Nanobody designs against an actinomycete single-stranded DNA-binding protein

Target, a single-stranded DNA-binding protein from Actinomycetes: MPTEALEREPGTSGQDDRLRSRNEVVLVGRVSSEPETRELPSGDLLVSWRVVVDRPPPRRLPEGRKPPTIDTVDCVAWSAGVRRTARGLSVGDVVAVEGALRRRFWRGGTGMQSRTEVEVESMRRLRRAAAG

Starting binder, a 114-residue nanobody (VHH): QVQLQESGGGLVQAGGSLRLSCAASGSTLSDDAMGWYRQAPGKQREFVAISGPEGTVYAGSVKGRFTISRDNAKNTVYLQMNSLEPEDTAVYYCNVISSSGFYWGQGTQVTVSA

Structure prediction before any mutation:
Amino acid sequence: MPTEALEREPGTSGQDDRLRSRNEVVLVGRVSSEPETRELPSGDLLVSWRVVVDRPPPRRLPEGRKPPTIDTVDCVAWSAGVRRTARGLSVGDVVAVEGALRRRFWRGGTGMQSRTEVEVESMRRLRRAAAG
Amino acid sequence: QVQLQESGGGLVQAGGSLRLSCAASGSTLSDDAMGWYRQAPGKQREFVAISGPEGTVYAGSVKGRFTISRDNAKNTVYLQMNSLEPEDTAVYYCNVISSSGFYWGQGTQVTVSA
């Protein structure tokens, strides 16, 4: 039975019942690591890679000008479609990715470990890496 | 070094149009991803649009109103902005992502009056 759950009623109560949380990430940058497929003990597959994103320079440059800083962001793909796209990436490709920020936990050699990653829901290659 | 020079900003009434230009030197535009970001007063710089040889992506807030295009003979990328709204007021920055690095222009002011 599909839910005929939600209807728009006048008033604030129905609007206020909706979740207000948001977790949306858009990255536009350059692939900085080869995609790596891993199989978890559960049998689930993931593909991981990294994207370098430039920090825009400040509106006023500090004295003693320095190069712009970058961020290297860990990305992960769980769905088969996104995993397939990710496996086709090469270092140096320019991509736009959309997803959500997630913290993944696991047990490592020194105890519990975690990593904050972008769980990619969709992506698009904008440019292939230069040959050479 | 890639150098980027934006132009075409100005004051326009709501509903109006502007075309921004970004001329690049030291780069082959047909091979690079080139795009636009903007920064409104008191806000973080946000993505607007980017285009490369394999695809183009727009921010949702500008999709259908803004169009990015290029003229490789002039080594120039354009942002056609239609149906402008006061919330489009910002400094617009050109951005190039190449194999050698990330490059930014100095920005051009766009002001949309009610």

The site combined a hydrophobic patch on the target's strands (V28, V94, A96 and L126) with nearby arginines (R124, R125, R127 and R128). The starting binder met it largely through CDR1 and CDR2, while CDR3 also reached target G29, R30, V52 and D54. Residues were numbered sequentially along each chain, without an antibody scheme.

All structures and outcomes here were computed, and none was measured at the bench. Each design was made from, and compared with, the best one so far, called the parent.

1. A33L and P53S changed two binder residues: A33 in CDR1 had rested on target V94, and P53 in CDR2 on target R127. Introducing the pair sharply decreased the binder's predicted affinity, and the parent was kept. No reliable binding arrangement emerged, so there were no new contacts to explain the loss or to assign it to either change.

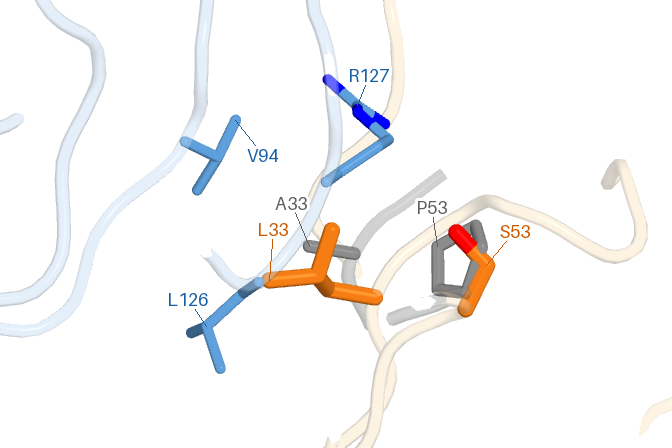
Binder changes A33L and P53S beside target V94, L126 and R127, with old side chains in gray, new ones in orange and target residues in blue. In every panel, a dashed line is a polar contact in that particular model; only those that persist from model to model count as bonds in the text.

2. I97L and F102H both lay in the binder's CDR3. I97 had touched target V28 and V94, and F102 had lain against target G29, R30, V52 and D54. The changes were expected to lower affinity greatly and were dropped. The binder could not be placed with confidence. Leucine branches differently from isoleucine, and histidine is more polar than phenylalanine, so either might have loosened the packing.

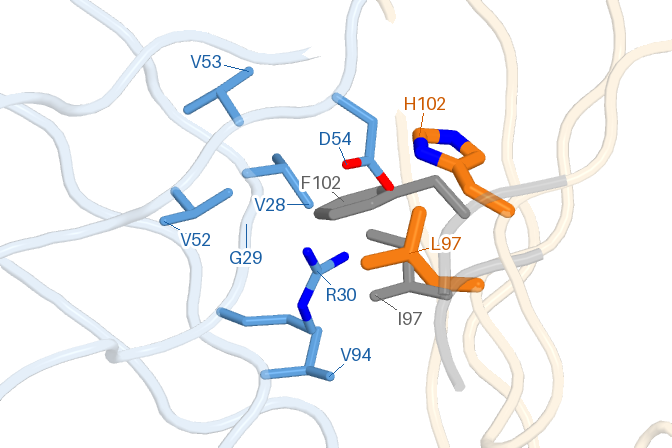
Binder changes I97L and F102H with target V28, G29, R30, V52, D54 and V94.

3. I50Y and F102N replaced binder I50, a CDR2 residue seated on target V28 and L126, and again the CDR3 ring beside target R30 and V52. The prediction flagged a possible large loss of affinity, and the parent stayed. The modelled complex was too uncertain to read. Tyrosine may have crowded the hydrophobic patch, or asparagine may have offered too little nonpolar surface.

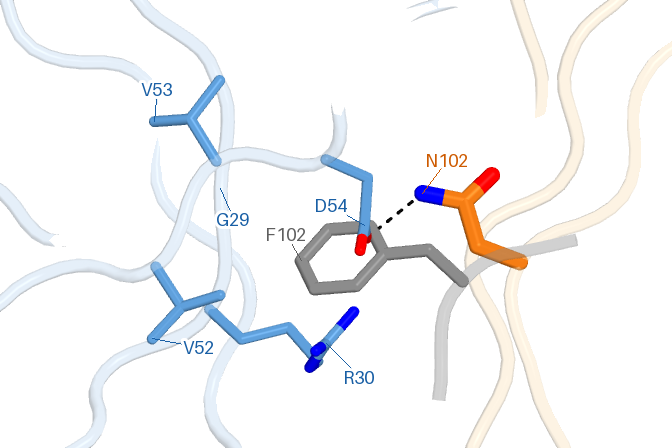
Binder change F102N with target G29, R30, V52, V53 and D54.

4. G55N and F102L paired a change at binder G55, which had only grazed target R124, R125 and L126, with an aliphatic replacement for the same CDR3 ring. In this variant, the binder's predicted hold was far weaker, and neither change was kept. No dependable pose was found. Every design so far that removed binder F102 had fared badly, suggesting that the starting pose relied on it, although each had carried a second change.

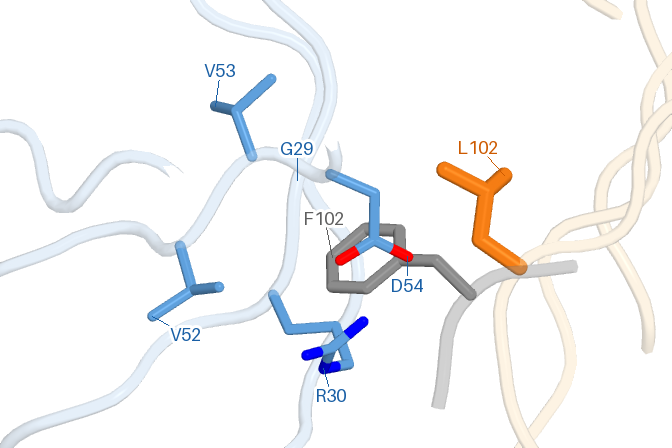
Binder change F102L with target G29, R30, V52, V53 and D54.

5. L29S, A33L and V57F spanned the binder's CDR1 and CDR2. L29 had made no steady contact, A33 had touched target V94, and V57 had leaned on target A96 and R124. Against the parent, the changes were predicted to give a better binder, and all three were carried forward.

Binder F57 spread across target A96, V97, E98, S122, M123 and R124, binder L33 met target L126, and binder S29 still had no steady partner. The pose shifted. Binder E54 gained packing against target R127, while binder D32 lost its salt bridge to that arginine, and binder R45 and F47 left target P56 and V28, respectively. The broad ring plausibly covered the strand surface better than valine had, but its share of the gain was not isolated. A33L had also appeared in design 1, so leucine there was acceptable in at least one setting.

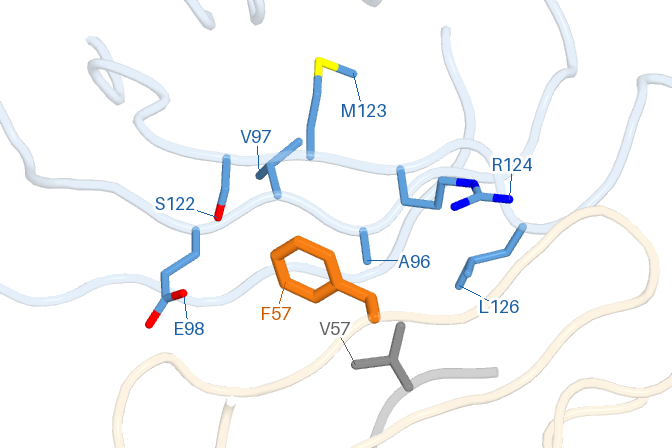
Binder change V57F with target A96, V97, E98, S122, M123, R124 and L126.

6. T56S and Y58T altered the neighbors of binder F57. T56 had made only glancing contact with target R124 and L126, and Y58 with target E98. Introducing them increased the computed affinity, and this design became the parent. Both new residues remained just as marginal, and binder F57 lost its contact with target V97. The contacts did not account for the gain, though smaller side chains may have let CDR2 settle more easily.

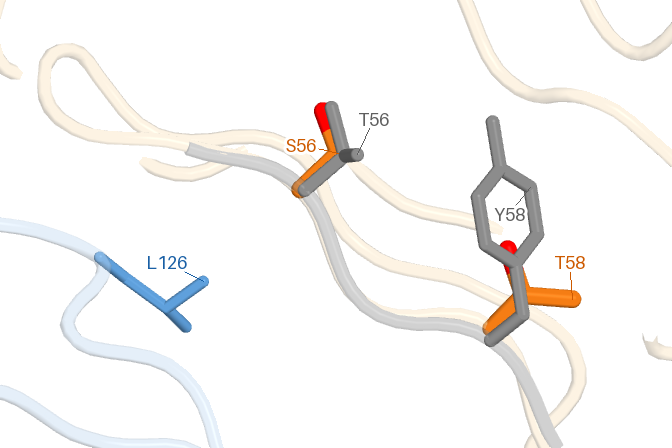
Binder changes T56S and Y58T with target L126.

7. D31T and I50R changed binder D31, which had formed a backbone hydrogen bond to target R127, and binder I50, which had covered target V28 and L126. The pair was expected to lower affinity steeply and was discarded. The binder had no trustworthy placement. A likely difficulty was that arginine brought positive charge to a hydrophobic patch already bordered by target arginines, although D31T could have contributed.

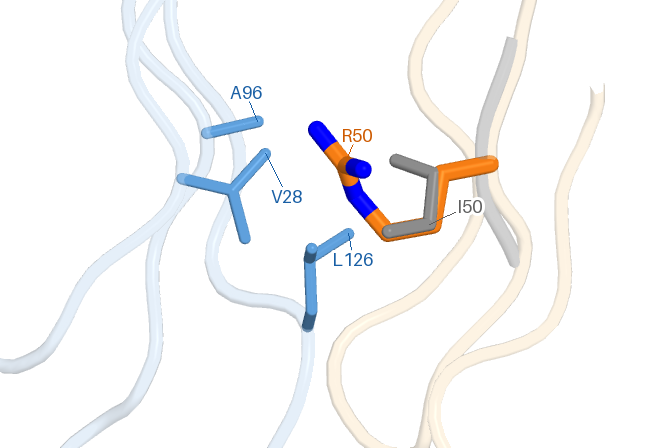
Binder change I50R, laid onto the parent's pose, with target V28, A96 and L126.

8. G55N and S56N put asparagines at two binder positions that had only brushed the target, G55 at target R124 through L126 and S56 at target R124 and L126. The prediction flagged them as possibly neutral for affinity, and the parent was retained. Binder N55 packed against target R124 and hydrogen-bonded to the backbone of target R125, while binder N56 stayed peripheral. Binder E54, however, lost its packing with target L126 and R127, so gains and losses may have cancelled.

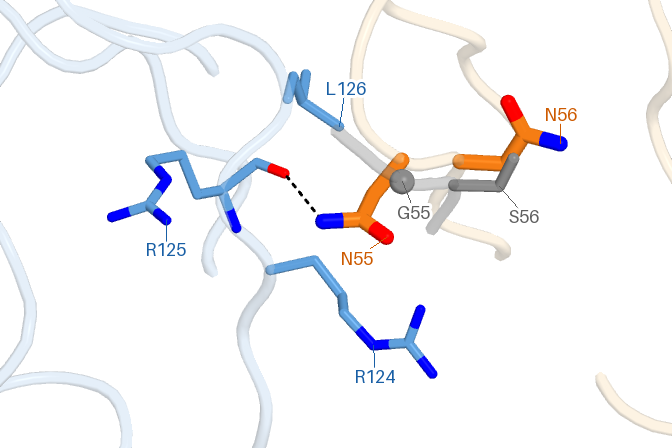
Binder changes G55N and S56N with target R124, R125 and L126.

9. D31N and L33W lay in the binder's CDR1, where D31 had made the backbone hydrogen bond to target R127 and L33 had pressed against target L126. In this variant, the modelled hold on the target was much weaker, and the parent stood. No clear pose remained. Tryptophan may have been too bulky for the space that leucine filled, but the loss of aspartate's charge near the target arginines could not be excluded.

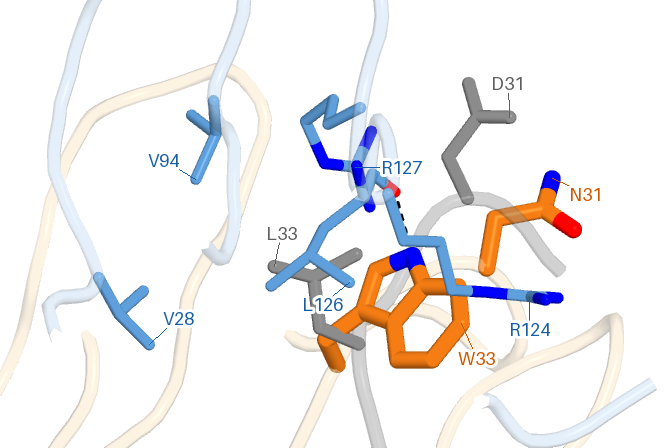
Binder changes D31N and L33W with target V28, V94, R124, L126 and R127.

10. G52T, G55T and S56K enlarged three small residues of the binder's CDR2. All had lightly touched target L126, with binder G55 and S56 also skimming target R124. Against the parent, they were predicted to give a far poorer binder and were set aside. The interface could not be modelled reliably. Threonine, branched close to the backbone, may have resisted a loop shape open to glycine, and lysine may have been repelled by the target arginines.

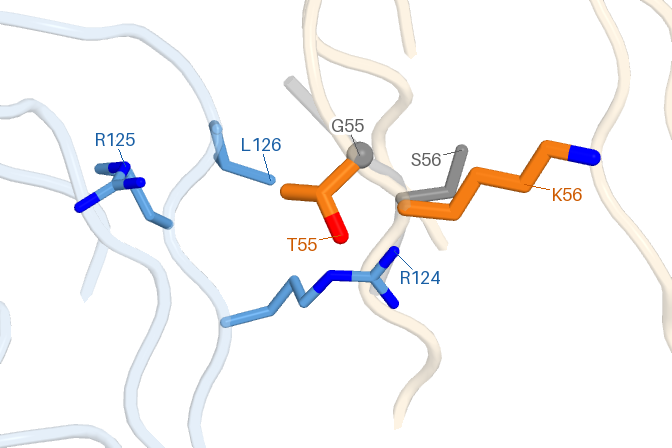
Binder changes G55T and S56K, laid onto the parent's pose, with target R124, R125 and L126.

11. I50R, S56D and F57L also fell in the binder's CDR2. I50 had sat on target V28 and L126, S56 had grazed target R124 and L126, and F57 had covered target A96, E98 and S122 through R124. Introducing them greatly decreased predicted affinity, and none was kept. There was no convincing pose to inspect. As in design 7, a charge on the hydrophobic patch was a plausible cause, here confounded with the added aspartate and the missing ring.

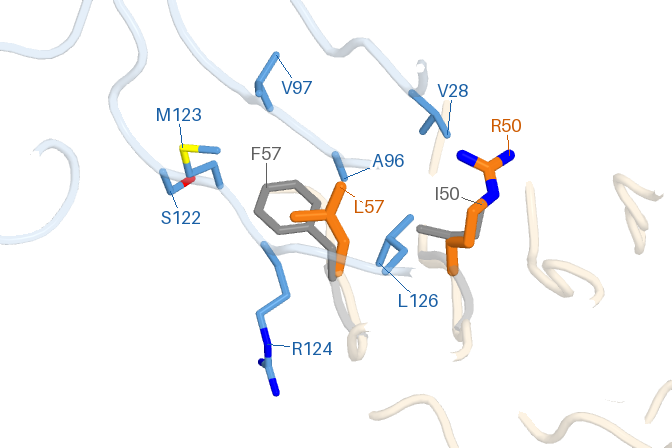
Binder changes I50R and F57L, laid onto the parent's pose, with target V28, A96, S122, M123, R124 and L126.

12. E54T and F57S replaced two widely connected binder residues. E54 had run along target R125 through R128, forming salt bridges to target R125 and R128 and a backbone-to-backbone hydrogen bond with target L126. F57 had covered the strands around target A96 and M123. The changes were expected to lower affinity substantially and were not adopted.

Binder T54 kept the backbone pairing, touched target R127 and hydrogen-bonded to the backbone of target L126 and R127, but the salt bridges were gone. Binder S57 scarcely reached the target. The new hydrogen bonds apparently could not make up for the combined loss of charge pairing and packing.

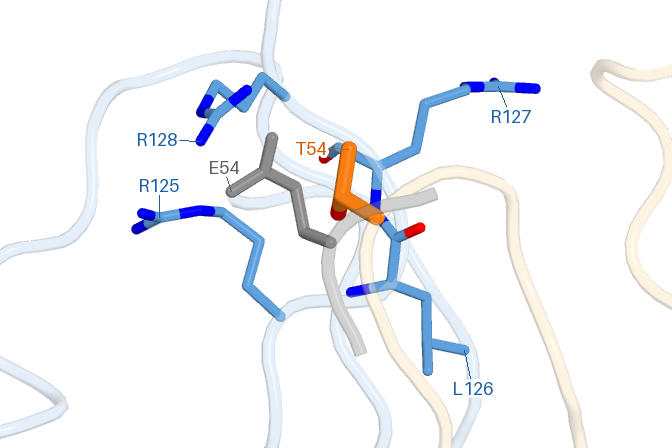
Binder change E54T with target R125, L126, R127 and R128.

13. I50L, E54Y and S56M changed the binder's contact with target V28 and L126, its salt-bridge partner for target R125 and R128, and a marginal neighbor of target R124, respectively. The prediction flagged a possible severe loss of affinity, and the parent remained. The binder's position was left uncertain. Tyrosine could not replace glutamate's negative charge, which may have mattered, as might the altered shapes at the other two positions.

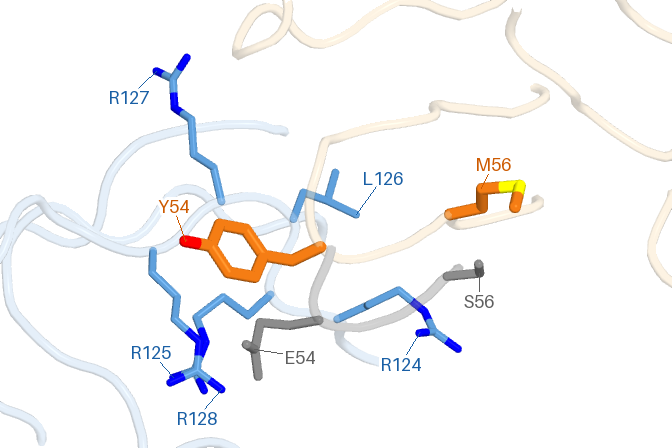
Binder changes E54Y and S56M with target R124 through R128.

14. I50F and G55F introduced rings at binder I50, previously against target V28 and L126, and binder G55, previously just within reach of target R124 through L126. In this variant, the computed hold was far weaker, and both changes were dropped. No credible arrangement was obtained. One or both rings may have lacked room, even though the smaller asparagine had fitted at binder position 55 in design 8.

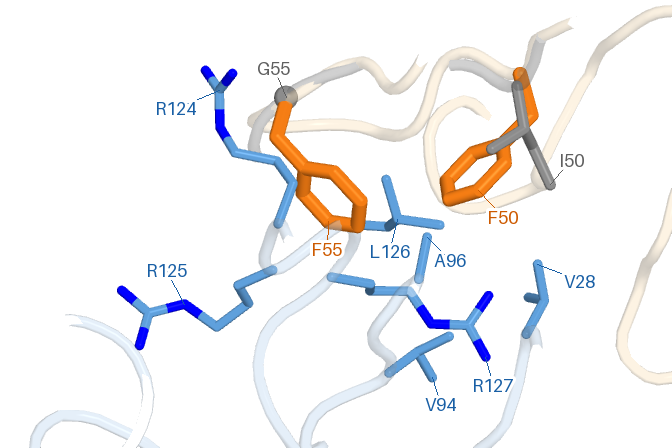
Binder changes I50F and G55F, laid onto the parent's pose, with target V28, V94, A96 and R124 through R127.

15. P53S and F57L replaced binder P53, which had rested on target R127, and binder F57, which had spanned target A96, E98 and S122 through R124. Against the parent, they were predicted to give a poorer binder and were not kept. Binder S53 traded the contact with target R127 for a backbone-to-backbone hydrogen bond with target L126. Binder L57 retained most of the ring's partners, exchanging target E98 for V97. A more flexible loop or a smaller packing surface could have explained the decline.

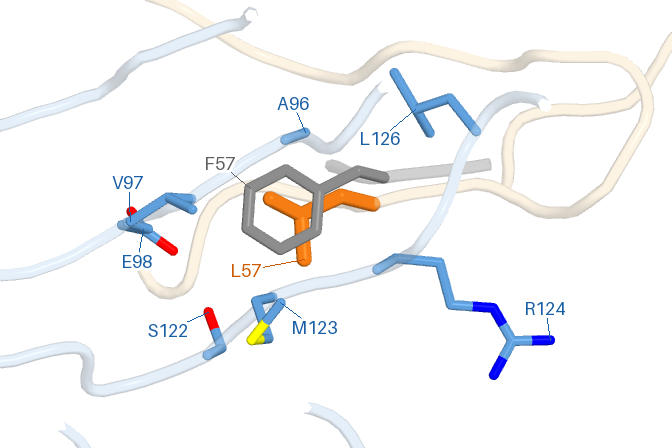
Binder change F57L with target A96, V97, E98, S122, M123, R124 and L126.

The best overall was design 6, which carried L29S, A33L, T56S, V57F and Y58T. It was predicted to bind far better than the starting nanobody, and its interface was modelled with confidence.

Final binder: QVQLQESGGGLVQAGGSLRLSCAASGSTSSDDLMGWYRQAPGKQREFVAISGPEGSFTAGSVKGRFTISRDNAKNTVYLQMNSLEPEDTAVYYCNVISSSGFYWGQGTQVTVSA

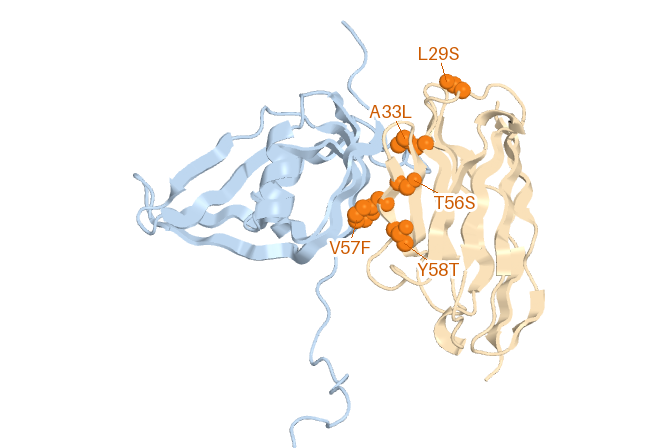
The whole final complex, with the target in pale blue, the binder in pale orange and side chains that differ from the start as orange spheres.

The predictions favored a binder that covered the target's hydrophobic strands and paired an acidic residue with the adjoining arginines. CDR2 carried most of this interface: isoleucine at binder position 50 on target V28 and L126, proline at 53 against target R127, glutamate at 54 bridging target R125 and R128, and phenylalanine at 57 across target A96, E98 and S122 through R124. Binder L33 and F47 added packing on target L126 and V26, respectively, and binder D31 and G60 made backbone hydrogen bonds to target R127 and E98. Small polar residues were favored as a pair at binder positions 56 and 58.

The predictions disfavored designs with charge or a ring at binder position 50, tryptophan at 33, no acid at 54, a smaller residue in place of F57, or threonine or phenylalanine in place of the CDR2 glycines. Replacing binder F102 was also disfavored in the starting pose, although it was not among the final model's main contacts. Because every design combined changes, these preferences for single positions remained inferences.